# Shaping a minibinder against a DUF2528 family protein

The target is a DUF2528 family protein, or possibly one domain of it.

Target sequence: MTIKRYKIERDWGEGQVQLEIDHSILTPELAAEINEFWTGADERLDAADDNPVLAVIKIAGAEFMGWVLDANSSYSTESMQREFDQLEGWPSPHGIRLVGWDDRPDLDSSLMQVEEIEVPHG

Its site joins two stretches of chain, each part helix and part loop. One supplies Glu33, Glu36, Phe37, Trp38 and Thr39, and the other runs from Asp85 to Pro91, so acidic and aromatic side chains lie close together.

The binder is a helical protein of 78 residues, starting as: SLAWLDRARDYAESSGRPELLAQVKSVRRILRGEPGYNPEAALRILEKRLRQLARETSDPEERRVYREVADRLLRILQ

The predicted pose of the binder on its target:
Amino acid sequence: MTIKRYKIERDWGEGQVQLEIDHSILTPELAAEINEFWTGADERLDAADDNPVLAVIKIAGAEFMGWVLDANSSYSTESMQREFDQLEGWPSPHGIRLVGWDDRPDLDSSLMQVEEIEVPHG
Amino acid sequence: SLAWLDRARDYAESSGRPELLAQVKSVRRILRGEPGYNPEAALRILEKRLRQLARETSDPEERRVYREVADRLLRILQ
């Protein structure tokens, strides 16, 4: 079975996204190329146990999570997929599909905490 | 020596081709040495994406521009 569904979430963090990956498209070879698009490829690969497909799934999850966390926008799976497909660094096709997400952080002002901090002197 | 890229940008702007314009801008940033890219690897990905976008468009003029930029990247990568 070449299409698998993944839940991507931050360690100890809020929120998650759900992706379907077509592994016949997002092969280890393609994933390695995508991971190399940006600096830091070796660090991302190390964090993914030398698995380039996992590294790329984490990158994609982080991208979608960024939109889920954006308090000023009303996104759908379709609109986020369109934005994702247009990001630089992602080939067409790439085999990554957003299915859904859970647990958007609550940004109600009553939940904010305020702390005075020292101003750095120049 | 980037006149070919400037022509592609001009075409994309005047013809209302935002996907092409985005690719042209990415190529320019990488060729100018902006930080954050692995330039040889990034240009390889962009070359492949440009060719795929050329296959997907139904507009023959847009297809030709995609292919021209991709061909230039291929020469740079050699």

It meets the target through helix 2, helix 3 and the loop between them. All structures and binding outcomes here are predictions, with no affinity measurements behind them. Each candidate is made from, and compared with, the best design so far, called the template.

## Tyr37 to Gln, Arg49 to Tyr, Gln52 to Asp, Glu56 to Gln

The binder's loop residue Tyr37 rests against target Phe37 and hydrogen-bonds to Glu88. On helix 3, Arg49 bonds to the target backbone, while Gln52 and Glu56 lie by target Ser92. What happens when all four change?

Predicted binding is weaker, and the template stays. No reliable pose emerges, perhaps because both an aromatic contact and a positive charge are lost beside an acidic site.

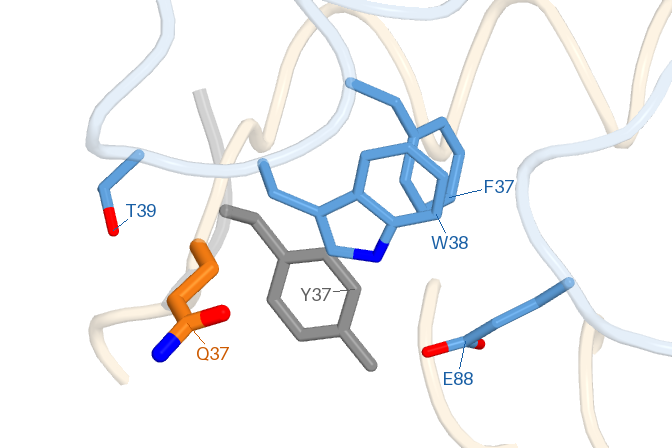
Tyr37 to Gln, overlaid on the template pose, with the old side chain gray, the new one orange, and target Phe37, Trp38, Thr39 and Glu88 blue. Only one of the repeated predictions is pictured each time, with dashes for its possible hydrogen bonds; the text follows the consensus of the predictions, so the two can differ.

## Val27 to Ile, Leu46 to Tyr

Val27 on binder helix 2 has no lasting target contact, while Leu46 on helix 3 leans on target Phe37. How do larger side chains fare?

The modelled interface improves greatly, and this candidate becomes the template. Tyr46 still meets target Phe37, and binder Arg49 trades its backbone bonds for a salt bridge with target Glu33. Ring-to-ring packing may explain the gain, though neither swap is tested alone.

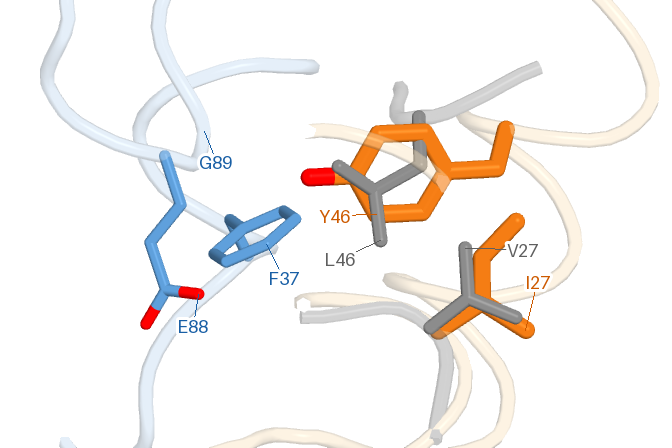
Leu46 to Tyr and Val27 to Ile, with target Phe37, Glu88 and Gly89.

## Ile30 to Trp, Ile45 to Lys

Ile30 on binder helix 2 grazes target Phe37, and Ile45 on helix 3 covers target Glu33 and Phe37. What do a bulky ring and a positive charge do here?

They are predicted to be very damaging, and the binder can no longer be placed with confidence. Lysine could in principle pair with target Glu33, but it probably covers Phe37 poorly, and tryptophan may crowd the site.

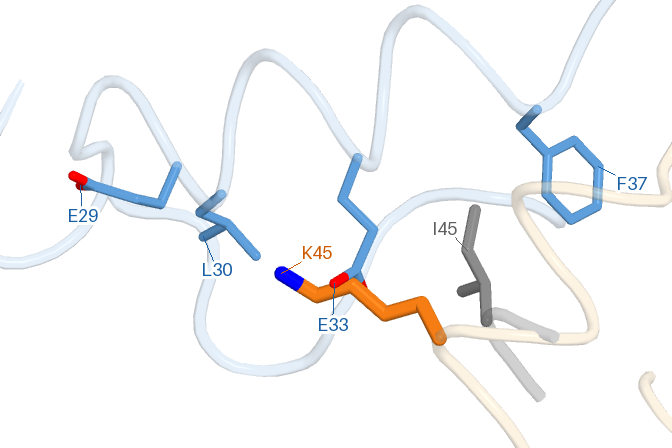
Ile45 to Lys on the template pose, near target Glu33 and Phe37.

## Ala41 to Pro, Ile45 to Phe, Arg55 to Asp, Arg72 to Glu

On binder helix 3, Ala41 touches target Glu36, a turn from Ile45. Arg55, and Arg72 on helix 4, lie outside the interface. Where does this combination lead?

It is predicted to be tolerated, with about the same binding, so the template is kept. The pose shifts, and Phe45 reaches target Phe37, Glu88, Gly89 and Trp90. New hydrogen bonds form, but binder Arg29 and Arg49 lose their salt bridges to target Glu88 and Glu33. Gains and losses may cancel.

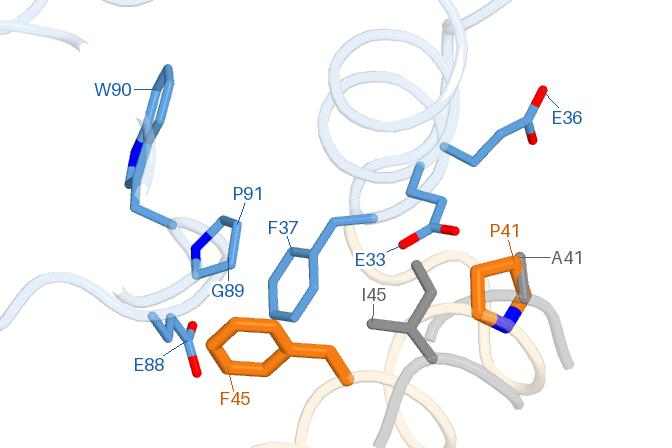
Ile45 to Phe and Ala41 to Pro, with target Glu36, Phe37 and Trp90.

## Glu19 to Asp, Gly36 to Ala, Ala42 to Leu, Arg49 to Gln

Binder Glu19 brushes target Ser92, and Gly36 bonds backbone to backbone with target Thr39. Ala42 sits against target Phe37, while Arg49 pairs with target Glu33. How does the design respond?

Predicted binding is much weaker, with no dependable pose. Leucine may be too large for alanine's space, and neutral glutamine cannot keep the salt bridge.

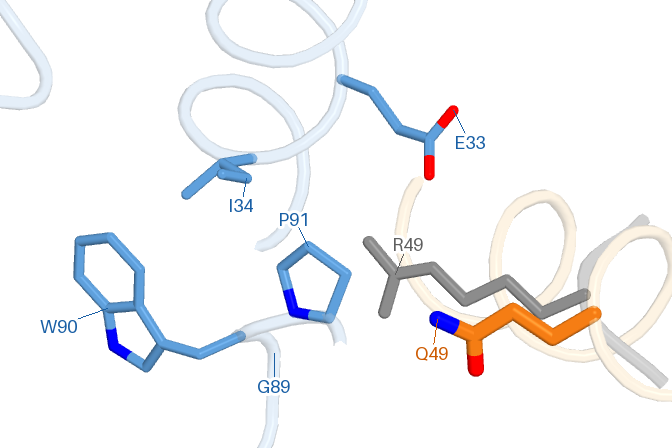
Arg49 to Gln on the template pose, beside target Glu33 and Pro91.

## Ile30 to Gln, Tyr37 to Glu

Both binder residues border target Phe37, and Tyr37 also bonds to target Glu88. What comes of making them more polar?

The candidate underperforms badly in silico and finds no clear docking position. A likely cause is that target Phe37 loses nonpolar cover while a new negative charge faces Glu88.

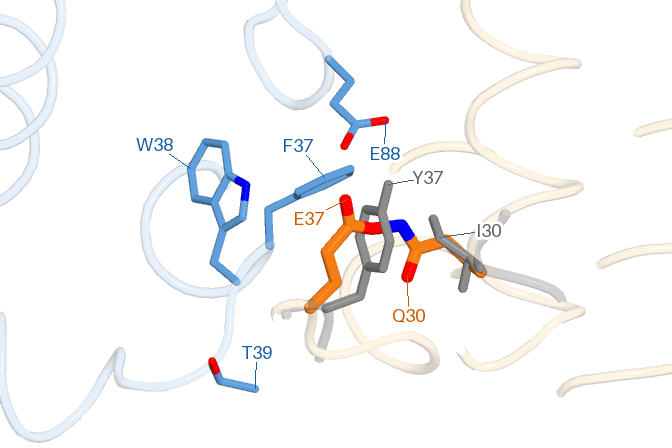
Tyr37 to Glu and Ile30 to Gln on the template pose, with target Phe37 and Glu88.

## Tyr37 to Phe, Arg49 to His

Binder Tyr37 offers its hydroxyl to target Glu88, and Arg49 reaches target Glu33 and Pro91. Do these milder swaps matter?

The design is predicted to bind worse. Phenylalanine keeps the packing but loses the hydrogen bond, and His49 only skims target Ser92. Either missing polar contact could account for the decline.

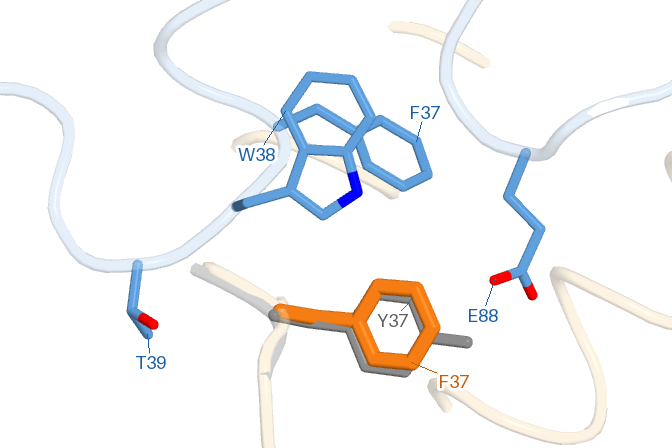
Binder Tyr37 to Phe, against target Phe37 and Glu88.

## Ser26 to Asn, Ile45 to Arg

Ser26 on binder helix 2 hydrogen-bonds to target Glu88, and Ile45 lies over target Glu33 and Phe37. What do longer hydrogen-bond donors bring?

The modelled interface deteriorates sharply. Asn26 keeps its bond, and Arg45 bonds to the backbone of target Glu33 and Gly89, but binder Arg49 loses its salt bridge and packing. The neighboring arginines may compete, a reminder that extra hydrogen bonds need not help.

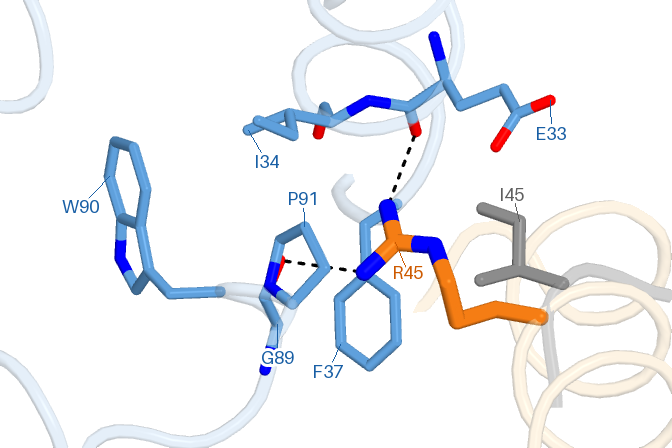
Ile45 to Arg, among target Glu33, Phe37 and Gly89.

## Glu19 to Asp, Tyr37 to Lys, Ile45 to Lys, Arg49 to Ile

Binder Glu19 is peripheral, Tyr37 and Ile45 flank target Phe37, and Arg49 pairs with target Glu33. How does an acidic site receive the lysines?

Predicted binding is far weaker, and the pose becomes uncertain. Opposite charge apparently cannot make up for the lost packing and the missing arginine.

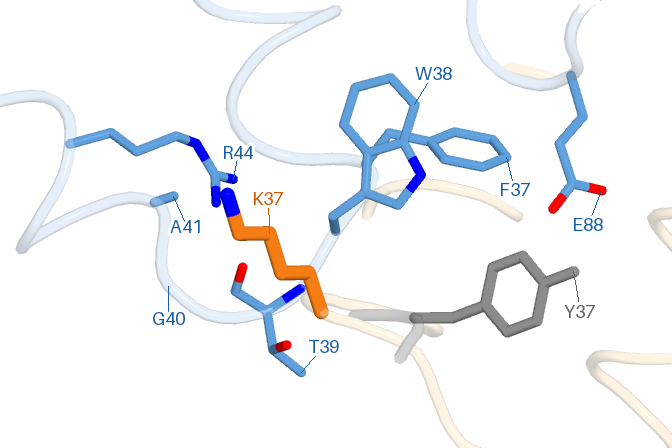
Tyr37 to Lys on the template pose, near target Phe37 and Glu88.

## Ala42 to Lys, Tyr46 to Gln

These binder residues, a turn apart on helix 3, both press against target Phe37. What if flexible polar chains replace them?

The pair is predicted to be severely damaging, leaving no convincing complex. Lysine probably forces bulk and charge into a tight spot, while glutamine removes an aromatic partner.

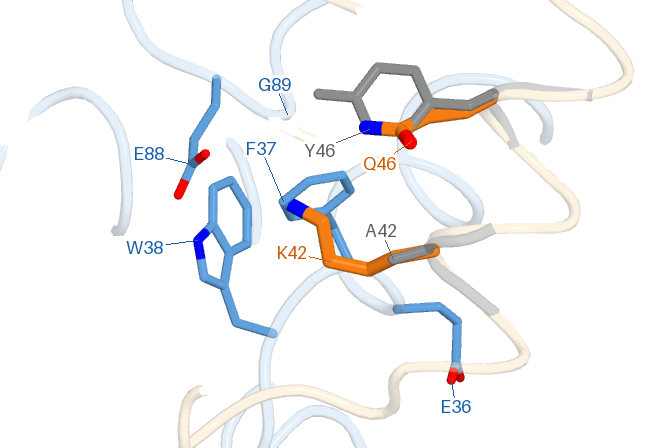
Ala42 to Lys and Tyr46 to Gln on the template pose, with target Phe37 and Glu88.

## Ser26 to Tyr, Arg29 to Lys, Asn38 to Trp, Tyr46 to Leu

Binder Ser26 and Arg29 engage target Glu88. Asn38 in the loop bonds to the backbone of target Glu36 and Phe37, and Tyr46 meets the Phe37 ring. What follows from exchanging them together?

The candidate is predicted to bind much worse, and its placement is unresolved. Large rings may not fit where small polar residues sit, and Leu46 reverses part of an earlier favorable pair.

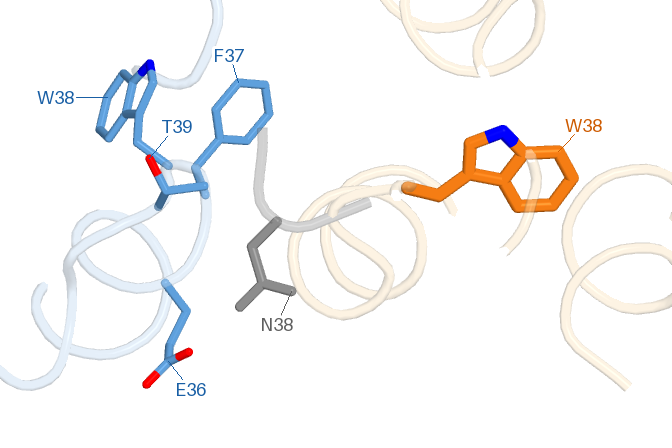
Asn38 to Trp on the template pose, along target Glu36 to Thr39.

## Glu19 to Asn, Asn38 to Arg, Ile45 to Arg

Binder Glu19 lies at the rim, Asn38 holds the target backbone, and Ile45 covers target Phe37. What is the effect of this more positive surface?

It underperforms heavily in silico, without a trustworthy pose. Arginine may be too long to reproduce asparagine's bonds, and a charge at position 45 again accompanies a large loss.

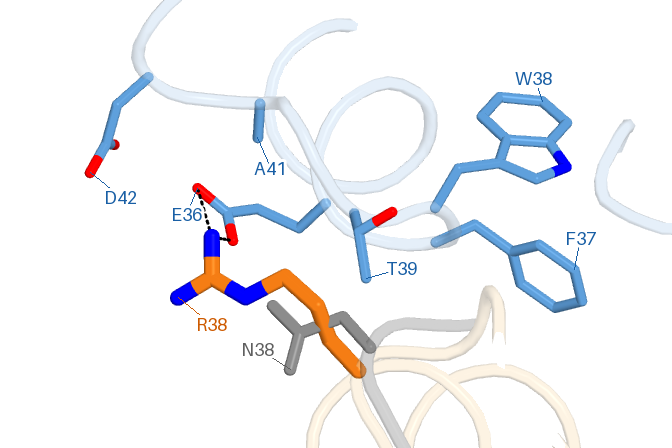
Asn38 to Arg, with target Glu36, Phe37 and Asp42.

## Glu19 to His, Ala41 to Pro, Ile45 to Phe

Binder Glu19 just reaches target Ser92, Ala41 meets target Glu36, and Ile45 meets target Glu33 and Phe37. How do Pro41 and Phe45 behave in different company?

Predicted binding is much stronger, making this the new template. The pose shifts, and Phe45 again nestles among target Phe37, Glu88, Gly89 and Trp90. Tyr46 bonds to target Glu88, and Arg49 to the backbone of target Gln86 and Trp90, while the Arg29 and Arg49 salt bridges disappear.

These contacts resemble those of the earlier Phe45 candidate, and His19 only grazes target Gln86, so they do not explain the difference. Overall charge might: that candidate replaces two arginines with acids, whereas this one removes an acid.

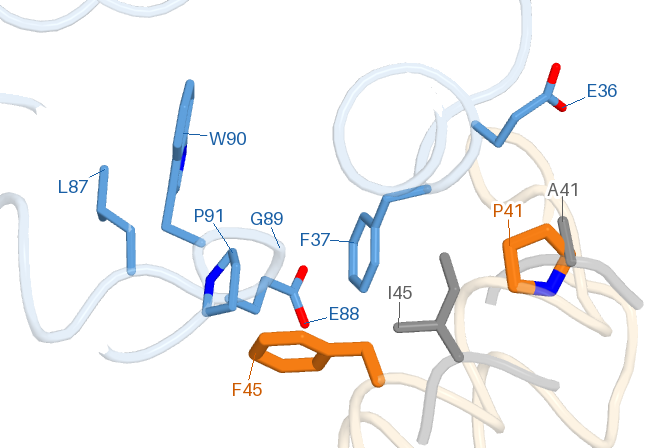
Ile45 to Phe and Ala41 to Pro, with target Glu36, Phe37, Gly89 and Trp90.

## Arg49 to Leu, Gln52 to Leu

Binder Arg49 now bonds to the target backbone, and Gln52 lightly touches target Ser92. Does this part of helix 3 suit nonpolar residues?

The modelled interface deteriorates greatly, and no credible pose remains. Leucine's side chain cannot donate hydrogen bonds, which makes the loss of Arg49 the likelier cause.

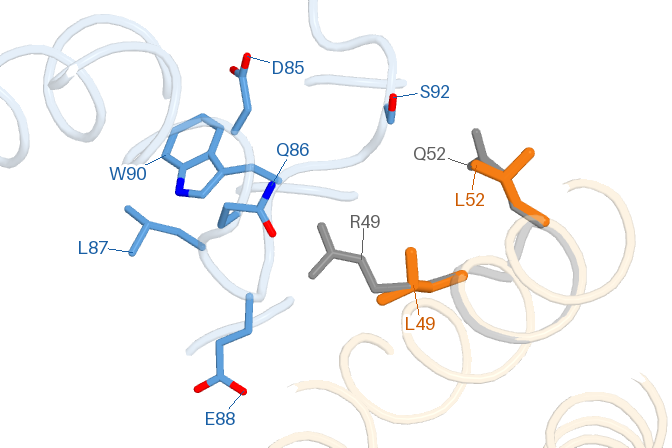
Arg49 to Leu and Gln52 to Leu on the template pose, with target Gln86, Trp90 and Ser92.

## Leu20 to Phe, Pro41 to Ser

Leu20 on binder helix 2 makes no regular target contact, and Pro41 rests on target Glu36. What do these swaps change?

Predicted binding is essentially unchanged, and the template stands. Ser41 keeps the contact, and binder Gln52 gains a bond to the backbone of target Ser92. Position 41 seems to accept several compact residues.

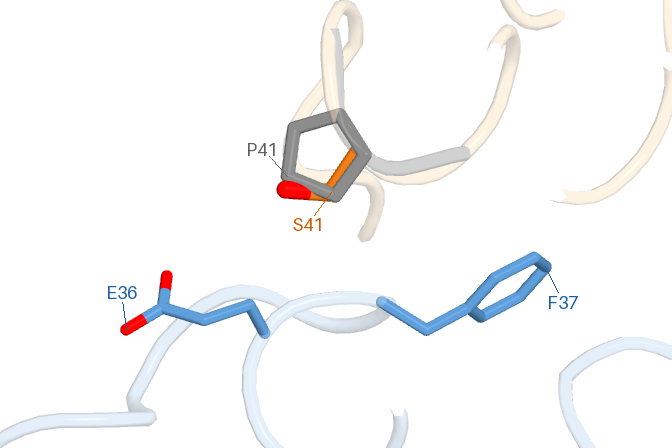
Pro41 to Ser, beside target Glu36 and Phe37.

## Ser26 to Gly, Asn38 to Leu, Ala42 to Val, Tyr46 to Met

Binder Ser26 and Tyr46 bond to target Glu88, Asn38 bonds to target Glu36, and Ala42 abuts target Phe37. How does a less polar face perform?

It is predicted to bind far worse, with no settled arrangement on the target. Stripping the hydroxyls and the amide probably undoes the hydrogen-bond network, and valine may add crowding.

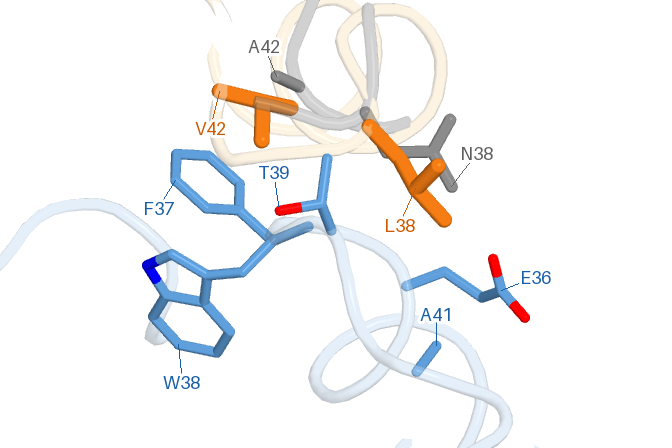
Asn38 to Leu and Ala42 to Val on the template pose, with target Glu36 and Phe37.

## Ala3 to Ser, Trp4 to Phe, Arg28 to Ile, Gly36 to Gln

The first three positions, on binder helices 1 and 2, have no sustained target contact. Gly36 in the loop bonds to target Thr39 through its backbone. What can such outlying swaps do?

Together they are predicted to be advantageous, and all are kept. Gln36 preserves the backbone bond, and binder Pro35 adds its own to target Thr39. The loop may sit more favorably, but no single swap can be credited.

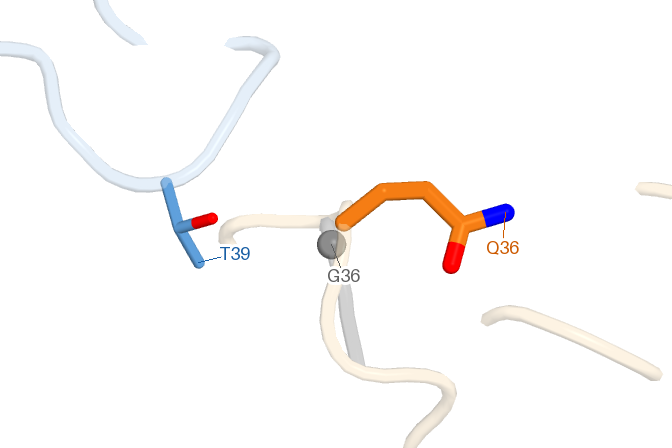
Gly36 to Gln, next to target Thr39.

## What this target wants from a binder

The best design far outperforms the start in silico. It carries Ser3, Phe4, His19, Ile27, Ile28, Gln36, Pro41, Phe45 and Tyr46.

Final sequence: SLSFLDRARDYAESSGRPHLLAQVKSIIRILRGEPQYNPEPALRFYEKRLRQLARETSDPEERRVYREVADRLLRILQ

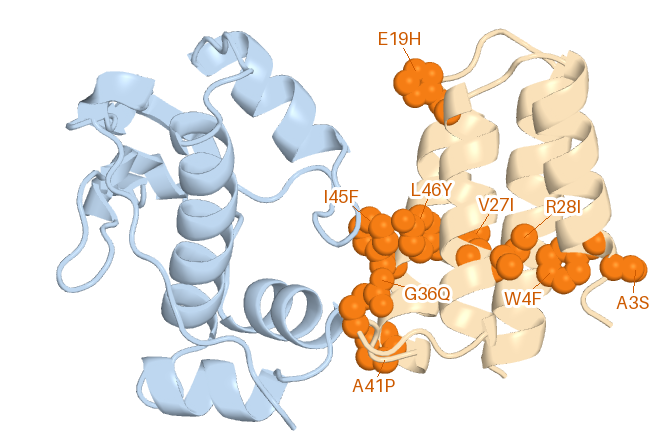
The final complex, with the target pale blue, the binder pale orange and the side chains that differ from the start as orange spheres.

The predictions favor surrounding target Phe37 with aromatic rings at binder positions 37, 45 and 46, plus a small alanine at 42. Tyrosine suits 37 and 46, probably because it can also join Ser26 in bonding to target Glu88. Phenylalanine at 45 extends the packing to target Trp90.

Around this core, they favor well-placed polar groups: Asn38 for target Glu36 and the adjoining backbone, Arg49 for the target backbone at Gln86, Leu87 and Trp90, and a loop backbone that meets target Thr39. Binder Lys48 pairs with target Glu33 but is never varied, and position 41 accepts proline or serine.

The predictions disfavor charged residues at binder positions 37, 42 and 45, added bulk at 42, and replacement of Asn38 or Arg49. Because every candidate combines several swaps, these are recurring patterns rather than isolated effects.